An antibody Fv against a DUF5666 domain-containing protein

The starting design was an antibody Fv set against a helix, a loop and a strand of a DUF5666 domain-containing protein from a Pseudomonadota bacterium. Nothing was measured: all structures and outcomes described here came from computational prediction.

Target, possibly one domain of the full protein: MFNRKGALLSLSLLLTAPLAVAHHSTANFDQTKEQTITGVVSYFAFTNPHSYIDLEATADPQSGKAEPYKVFAPGRVLLIRYDWLLPDLKAGDKVTITGAPDRKDPHFMYLKSITFASGKVWQRSQQIPE

Starting design: VH: DVQLQESGPSLVKPSQTLSLTCSVTGDSVTSNSWSWIRKFPGNRLEYMGYVSQSGSAYYNPSLKSRISITRDTSKNQYYLDLNSVTTEDTATYYCANYNGYYWGQGTLVTVSA VL: DIVLTQSPATLSVTPGNSVSLSCRASQSIDIFLHWYQQKSHESPRLLIKAADFRMSGIPSRFSGSGSGTDFTLSINSVETEDFGMYFCQQFYSEPWTFGGGTKLEIK

Folding the sequences together gives this model.
Amino acid sequence: MFNRKGALLSLSLLLTAPLAVAHHSTANFDQTKEQTITGVVSYFAFTNPHSYIDLEATADPQSGKAEPYKVFAPGRVLLIRYDWLLPDLKAGDKVTITGAPDRKDPHFMYLKSITFASGKVWQRSQQIPE
Amino acid sequence: DVQLQESGPSLVKPSQTLSLTCSVTGDSVTSNSWSWIRKFPGNRLEYMGYVSQSGSAYYNPSLKSRISITRDTSKNQYYLDLNSVTTEDTATYYCANYNGYYWGQGTLVTVSA
Amino acid sequence: DIVLTQSPATLSVTPGNSVSLSCRASQSIDIFLHWYQQKSHESPRLLIKAADFRMSGIPSRFSGSGSGTDFTLSINSVETEDFGMYFCQQFYSEPWTFGGGTKLEIK
Repeated sequence: MFNRKGALLSLSLLLTAPLAVAHHSTANFDQTKEQTITGVVSYFAFTNPHSYIDLEATADPQSGKAEPYKVFAPGRVLLIRYDWLLPDLKAGDKVTITGAPDRKDPHFMYLKSITFASGKVWQRSQQIPE
Repeated sequence: DVQLQESGPSLVKPSQTLSLTCSVTGDSVTSNSWSWIRKFPGNRLEYMGYVSQSGSAYYNPSLKSRISITRDTSKNQYYLDLNSVTTEDTATYYCANYNGYYWGQGTLVTVSA
Repeated sequence: DIVLTQSPATLSVTPGNSVSLSCRASQSIDIFLHWYQQKSHESPRLLIKAADFRMSGIPSRFSGSGSGTDFTLSINSVETEDFGMYFCQQFYSEPWTFGGGTKLEIK
């Protein structure tokens, strides 16, 4: 008699999904804190479900040394909905970014605002989920 | 609420400069980018340009440097100057923020000898 | 310049029926498209931003769809207050341009 208690198939499907979901969570960032960095964009990924900005930047202009930072941002669709235009950001631009630092490594940040090379300021709308 | 109101002449002679004012209430003129858009007879709309939050401006190339968009932060106003007008500049002129969330009522400007 | 072609130029409809308005771009504009309504003697009103995002206060009978070059504004069960002009506007590449408009009128 085949007594299957129904536990055989559900476990393997759960193990393949969680890592991809975790990369889109803002829980790793301390939203109660802000840090501001200034530097030069090396790469901008304008994608879904999230975008990101790589840049060589410093939090202390007196240090004289830029370090690599990665700043996560809402996905392409949300950026477009809230008035991020295609010419606003490209590699080589000098920008100032304020964002929430990662709880473990402050070289990772979640975008709160950016001043583009043009002087335009973009602020993350409170209507965008964290 | 943000409100925009156009003011200026309703009649301008050819070759003169068309000058319009947009008065902004409910927002600071430095907290947004502000544009001018015109609607020609026949319902054709043209995006003329905008002044950004930093005070720099973008102009539609079709206006060939005849256009200037400026602002005055103390009066909370921004302006359109369109030089060397012809009868083809007859239109209803709108002020708006650059992404079209807020619009003035529009003002008809006729260019006629 | 990016050309937006709206069709039909005029759309006659009996209130209660549903309609679709077309906007086609001369090149891909991703989702960088707004829809505006302009009633007689009024200023344009932004209905839909970024192809499909309905603005606050706009009735749910309005919806937008499309990406790339082919965009649609749908009005389910047209009401008498909906008659007027409808314009699409791209914000992908400067100069930003408008379509020629569709007049929605009572049949």

Residues are numbered sequentially along each chain, without an antibody numbering scheme. The light chain covered the target helix, with its Asp30 forming a salt bridge to target Arg76 and its Lys49, Ala50, Asp52 and Phe53 surrounding target Arg81. Light-chain Ile31, Phe32, Phe91, Tyr92 and Trp96 shared a hydrophobic surface made of target Phe46, Val77, Ile80, Leu85 and Leu86. Heavy-chain CDR-H3 hydrogen-bonded to target Asp83, while CDR-H2 met the strand at Gly119 and Val121. Each mutant was compared with the reference, the best design up to that point.

1. The light-chain Y92R/W96V mutant was judged beneficial for predicted binding. In CDR-L3, Tyr92 had rested against target Leu86 and Trp96 against Leu85. Arg92 lay along target Pro87 and formed a salt bridge with Asp88, whereas Val96 made no lasting contact. CDR-H2 engaged the target strand more fully, although heavy-chain Asn99 lost its hydrogen bond to target Asp83. The new charge pair and reduced bulk may both have helped, and the mutant became the reference.

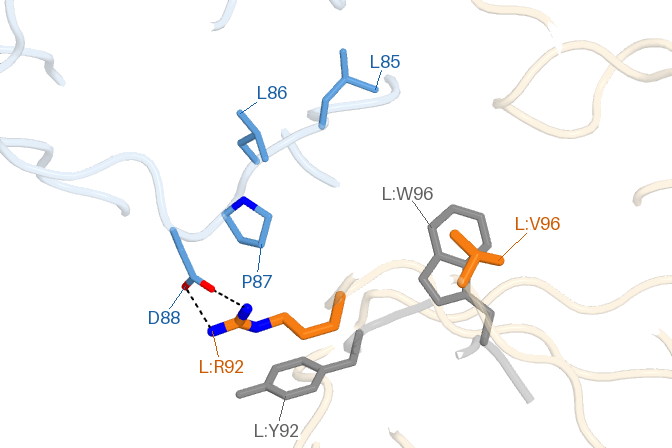
Light-chain Y92R/W96V beside target Leu85, Leu86, Pro87 and Asp88, with old side chains in gray, new ones in orange and target residues in blue. These views use one predicted model apiece and draw its polar contacts as dashes; the discussion ignores those that don't recur across predictions.

2. With heavy-chain Y50V and light-chain A50L in place, the binder was expected to bind far worse. Tyr50 in CDR-H2 had touched target Lys120, and Ala50 in CDR-L2 had sat against Ile80 and Arg81. The mutant could not be placed reliably on the target. Leucine may have been too large so close to the helix, but the loss of tyrosine could also have contributed.

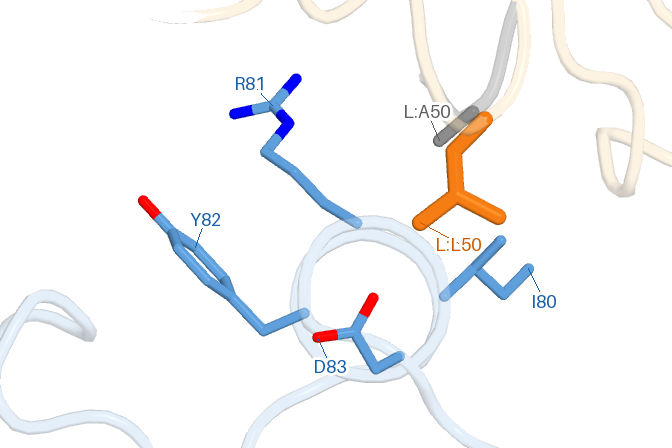
Light-chain A50L, laid onto the earlier pose, near target Ile80, Arg81, Tyr82 and Asp83.

3. On heavy-chain S52R/Q53V, predicted binding fell sharply. In CDR-H2, Ser52 had contacted target Gly119 and Lys120, while Gln53 had lain along Lys120 and Val121 and hydrogen-bonded to the Val121 backbone. No dependable complex emerged. A valine side chain cannot form such a bond, which offered one explanation, though the two substitutions were not separated.

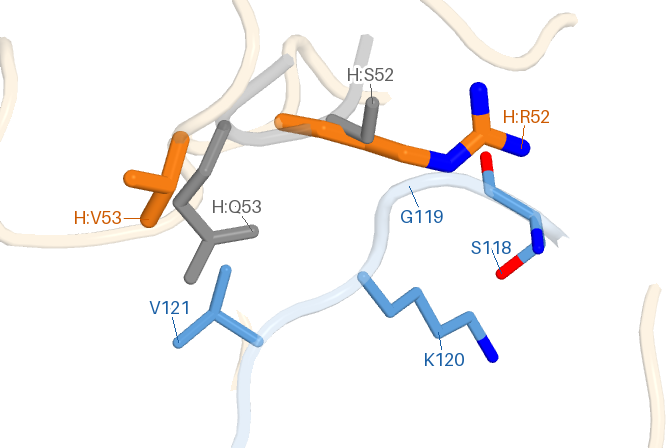
Heavy-chain S52R/Q53V with target Ser118, Gly119, Lys120 and Val121.

4. Heavy-chain S52Y with light-chain K49E proved strongly detrimental in the prediction. Ser52 had adjoined the target strand, and framework Lys49 had run alongside target Arg81, donating a hydrogen bond to its backbone. The mutant's position was left uncertain. Glutamate could not serve as that donor and would have brought negative charge near target Asp83, while the tyrosine's part remained unknown.

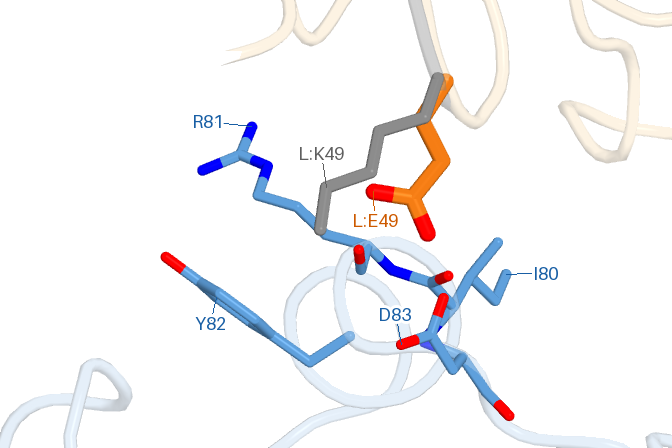
Light-chain K49E, laid onto the earlier pose, near target Ile80, Arg81, Tyr82 and Asp83.

5. Carrying light-chain F53Q/F91W, the binder plausibly bound about the same, according to the prediction. Gln53 lay against target Arg81 as phenylalanine had, suggesting that a ring was dispensable there. Trp91 kept the contact with target Ile80 and added a hydrogen bond to the Trp84 backbone. Light-chain Lys49 traded its packing against Arg81 for a salt bridge with Asp83, and Ile31 lost contact with target Val77. Gains and losses apparently balanced, and the reference was retained.

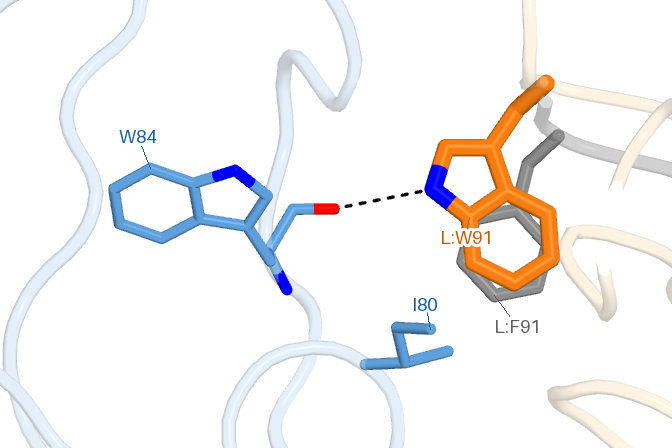
Light-chain F91W with target Ile80 and Trp84.

6. For light-chain F32Y/K49T, predicted binding went down steeply. The Fv adopted a different pose. In CDR-L1, Phe32 had touched target Phe46, Ile80 and Pro87, whereas Tyr32 met Leu86 and Pro87. Thr49 contacted Ile80 and lacked the lysine's hydrogen bond to the Arg81 backbone. Shortening residue 49 or adding a hydroxyl at a hydrophobic patch could each have unsettled the original arrangement.

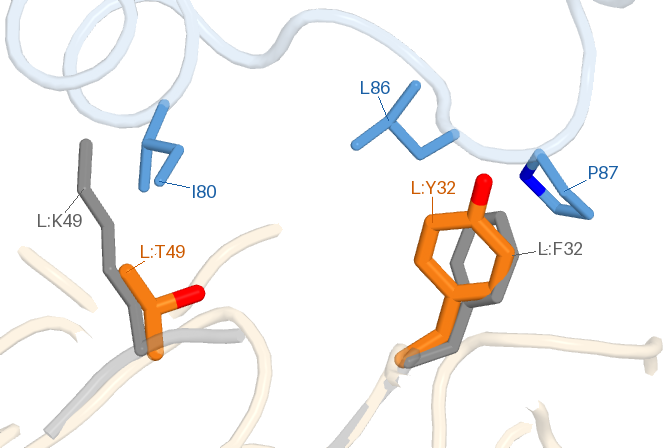
Light-chain F32Y/K49T with target Ile80, Leu86 and Pro87, the old binder laid onto the new pose.

7. The verdict on heavy-chain N99S with light-chain D30N was a large loss of predicted affinity. Asn99 in CDR-H3 had touched target Asp83, and Asp30 in CDR-L1 had paired with Arg76. No trustworthy placement was found for the mutant. Asparagine removed the charge needed for that salt bridge, and serine offered less reach toward the loop, so either may have mattered.

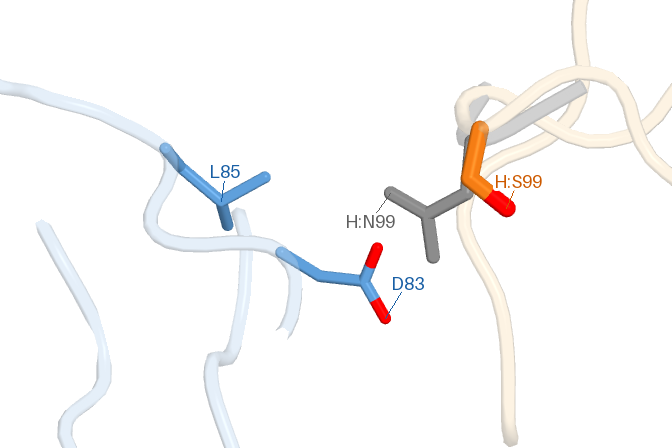
Heavy-chain N99S, laid onto the earlier pose, near target Asp83 and Leu85.

8. With heavy-chain Y50D alone, the binder was predicted to bind better. Tyrosine had simply leaned against target Lys120, whereas aspartate formed a salt bridge with it. Light-chain Phe32 and Arg92 both lost contact with target Pro87, but charge complementarity at the strand seemed to outweigh this. The gain belonged to a single substitution, which was carried forward.

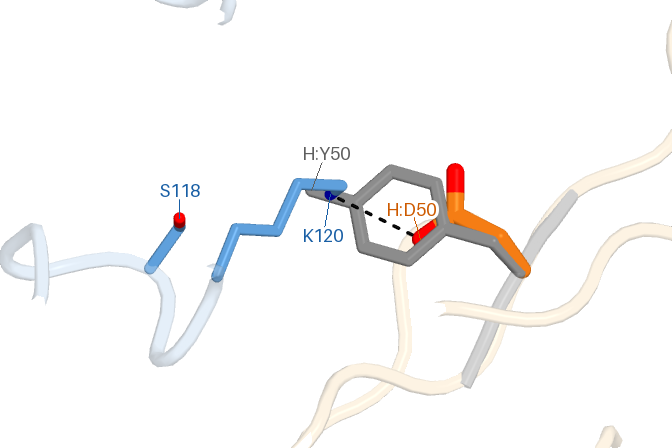
Heavy-chain Y50D with target Ser118 and Lys120.

9. Light-chain K49F/F91W sent predicted binding far down. Lys49 had bonded to the target Arg81 backbone, and Phe91 had touched Ile80 and Leu86; the mutant yielded no credible complex. Since Trp91 had been tolerated in mutant 5, albeit in another background, suspicion fell on Phe49, which could not supply the lysine's hydrogen bond.

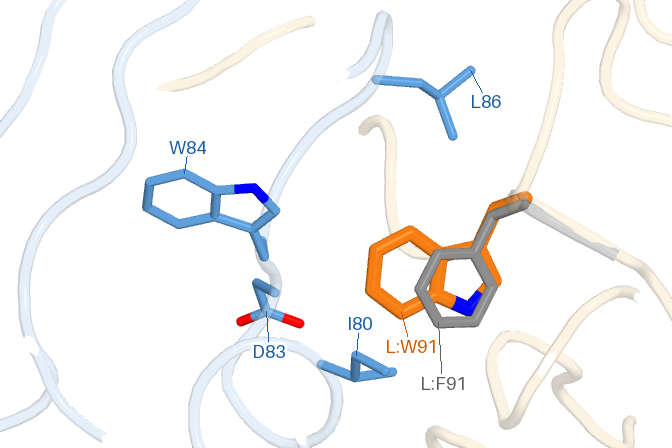
Light-chain F91W, laid onto the earlier pose, near target Ile80, Asp83, Trp84 and Leu86.

10. Heavy-chain N99Q with light-chain F91L was rated beneficial for modelled binding. Gln99 preserved the contact with target Asp83. Leu91 gave up the phenylalanine's packing against Ile80 and Leu86, settling against Leu85 and forming a backbone-to-backbone hydrogen bond with Leu86. The smaller side chain may have let the two main chains approach, although glutamine's share was not isolated. Both substitutions entered the reference.

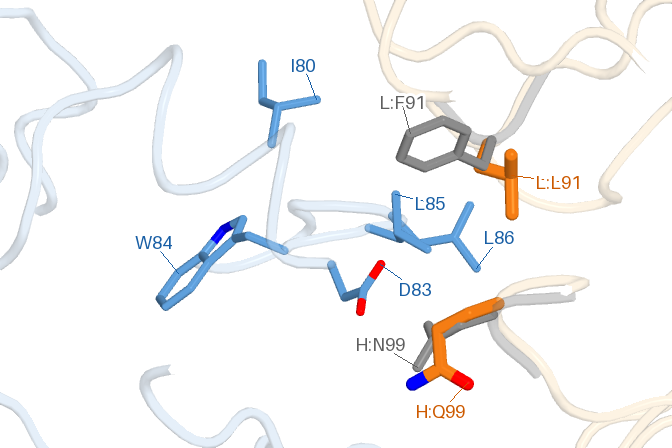
Light-chain F91L and heavy-chain N99Q with target Ile80, Asp83, Trp84, Leu85 and Leu86.

11. With heavy-chain S52R/Y98K in place, the binder was expected to bind better. Ser52 had hydrogen-bonded to the target Gly119 backbone; Arg52 bonded to that of Ser118, as did heavy-chain Ser56, and stayed against Lys120. Tyr98 had touched target Leu85, Leu86 and Lys120, whereas Lys98 kept Leu86 and brought a like charge near Lys120. The salt bridge from heavy-chain Asp50 disappeared. The new backbone bonds may have outweighed these costs, and both substitutions were kept. Arg52 was thus acceptable here, pointing to Val53 or the different background as the difficulty in mutant 3.

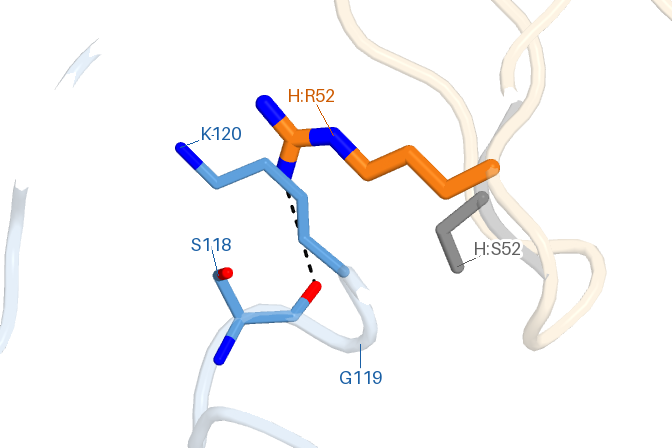
Heavy-chain S52R with target Ser118, Gly119 and Lys120.

12. On heavy-chain S54E with light-chain L91F, predicted binding dropped greatly. Glu54 still touched target Gly119 but lacked the serine's main-chain hydrogen bond. Phe91 returned to Ile80, giving up Leu85 and the main-chain bond to Leu86, and light-chain Phe32 lost Leu85 and Pro87. Salt bridges appeared from light-chain Arg92 to target Asp88 and from light-chain Glu94 to Lys120, but apparently could not replace the lost backbone pairing and packing.

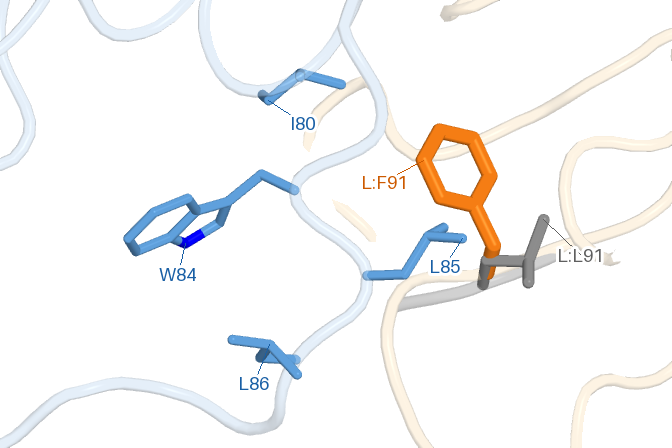
Light-chain L91F with target Ile80, Trp84, Leu85 and Leu86.

13. The light-chain F32L/D52N mutant was assessed as detrimental to predicted binding. Leu32 retained target Ile80, Leu85 and Pro87 but did not reach Phe46 as the ring had. Asp52 in CDR-L2 had formed a salt bridge with target Arg81, which neutral Asn52 only grazed. Either loss could have accounted for the decline.

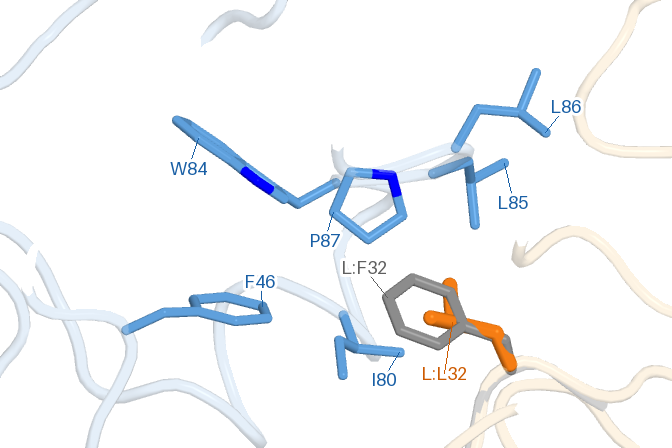
Light-chain F32L with target Phe46, Ile80, Trp84, Leu85, Leu86 and Pro87.

14. Given light-chain F32W/F53Y, the binder was predicted to bind much as before. Trp32 covered the same target residues as phenylalanine, namely Phe46, Ile80, Leu85 and Pro87, and added a hydrogen bond to the Trp84 backbone. Tyr53 stayed against Arg81. The larger rings seemed to fit without offering a net advantage, so the reference stood.

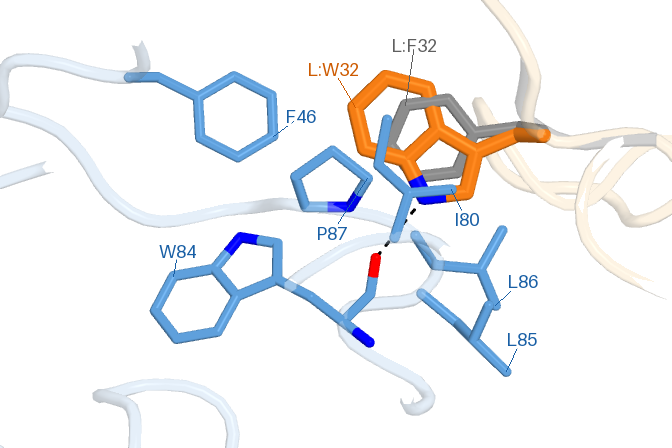
Light-chain F32W with target Phe46, Ile80, Trp84, Leu85, Leu86 and Pro87.

15. For heavy-chain Q99W with light-chain D52M, computed binding went down. Trp99 added target Leu86 to the glutamine's contacts with Asp83 and Leu85, but Met52 lost the Arg81 salt bridge and found no stable partner. Heavy-chain Gln53 also lost its bond to the target Val121 backbone, and light-chain Ala50 its contact with Arg81. Together with mutant 13, this suggested that the charge on Asp52 mattered.

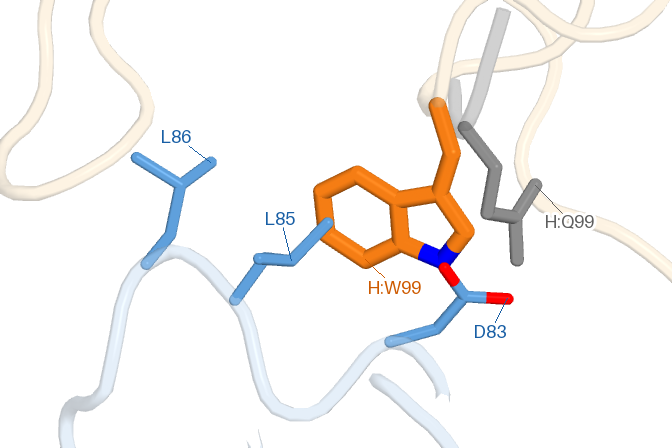
Heavy-chain Q99W with target Asp83, Leu85 and Leu86.

The best design was mutant 11, which combined heavy-chain Y50D/S52R/Y98K/N99Q with light-chain F91L/Y92R/W96V. It was predicted to bind far better than the starting design, through a confidently modelled interface.

Final design: VH: DVQLQESGPSLVKPSQTLSLTCSVTGDSVTSNSWSWIRKFPGNRLEYMGDVRQSGSAYYNPSLKSRISITRDTSKNQYYLDLNSVTTEDTATYYCANKQGYYWGQGTLVTVSA VL: DIVLTQSPATLSVTPGNSVSLSCRASQSIDIFLHWYQQKSHESPRLLIKAADFRMSGIPSRFSGSGSGTDFTLSINSVETEDFGMYFCQQLRSEPVTFGGGTKLEIK

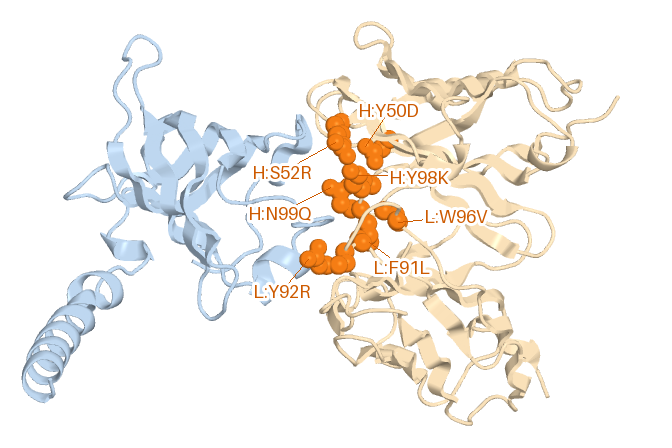
The whole final complex, with the target in pale blue, the binder in pale orange and side chains that differ from the start as orange spheres.

At the target helix, the predictions favored acidic light-chain residues 30 and 52 opposite Arg76 and Arg81, with lysine at 49 bonding to the Arg81 backbone and, tentatively, a small residue at 50. Light-chain position 53 accepted phenylalanine, tyrosine or glutamine. The hydrophobic surface from target Phe46 and Ile80 to Pro87 suited phenylalanine or tryptophan at light-chain 32, leucine at 91 and valine at 96, while target Asp83 was met by heavy-chain Gln99 and a hydrogen bond from Tyr101.

Along target Ser118 to Val121, the predictions favored hydrogen bonds to the backbone from heavy-chain Arg52, Gln53, Ser54 and Ser56. Heavy-chain Asp50 and light-chain Arg92 arrived in improving steps, but their salt bridges were absent from the final complex, and heavy-chain Lys98 was retained despite its like charge near Lys120. The changes to avoid, all inferred from paired substitutions, were replacing light-chain Lys49, neutralizing light-chain Asp30 or Asp52, and sacrificing the backbone bonds to target Leu86 and the strand.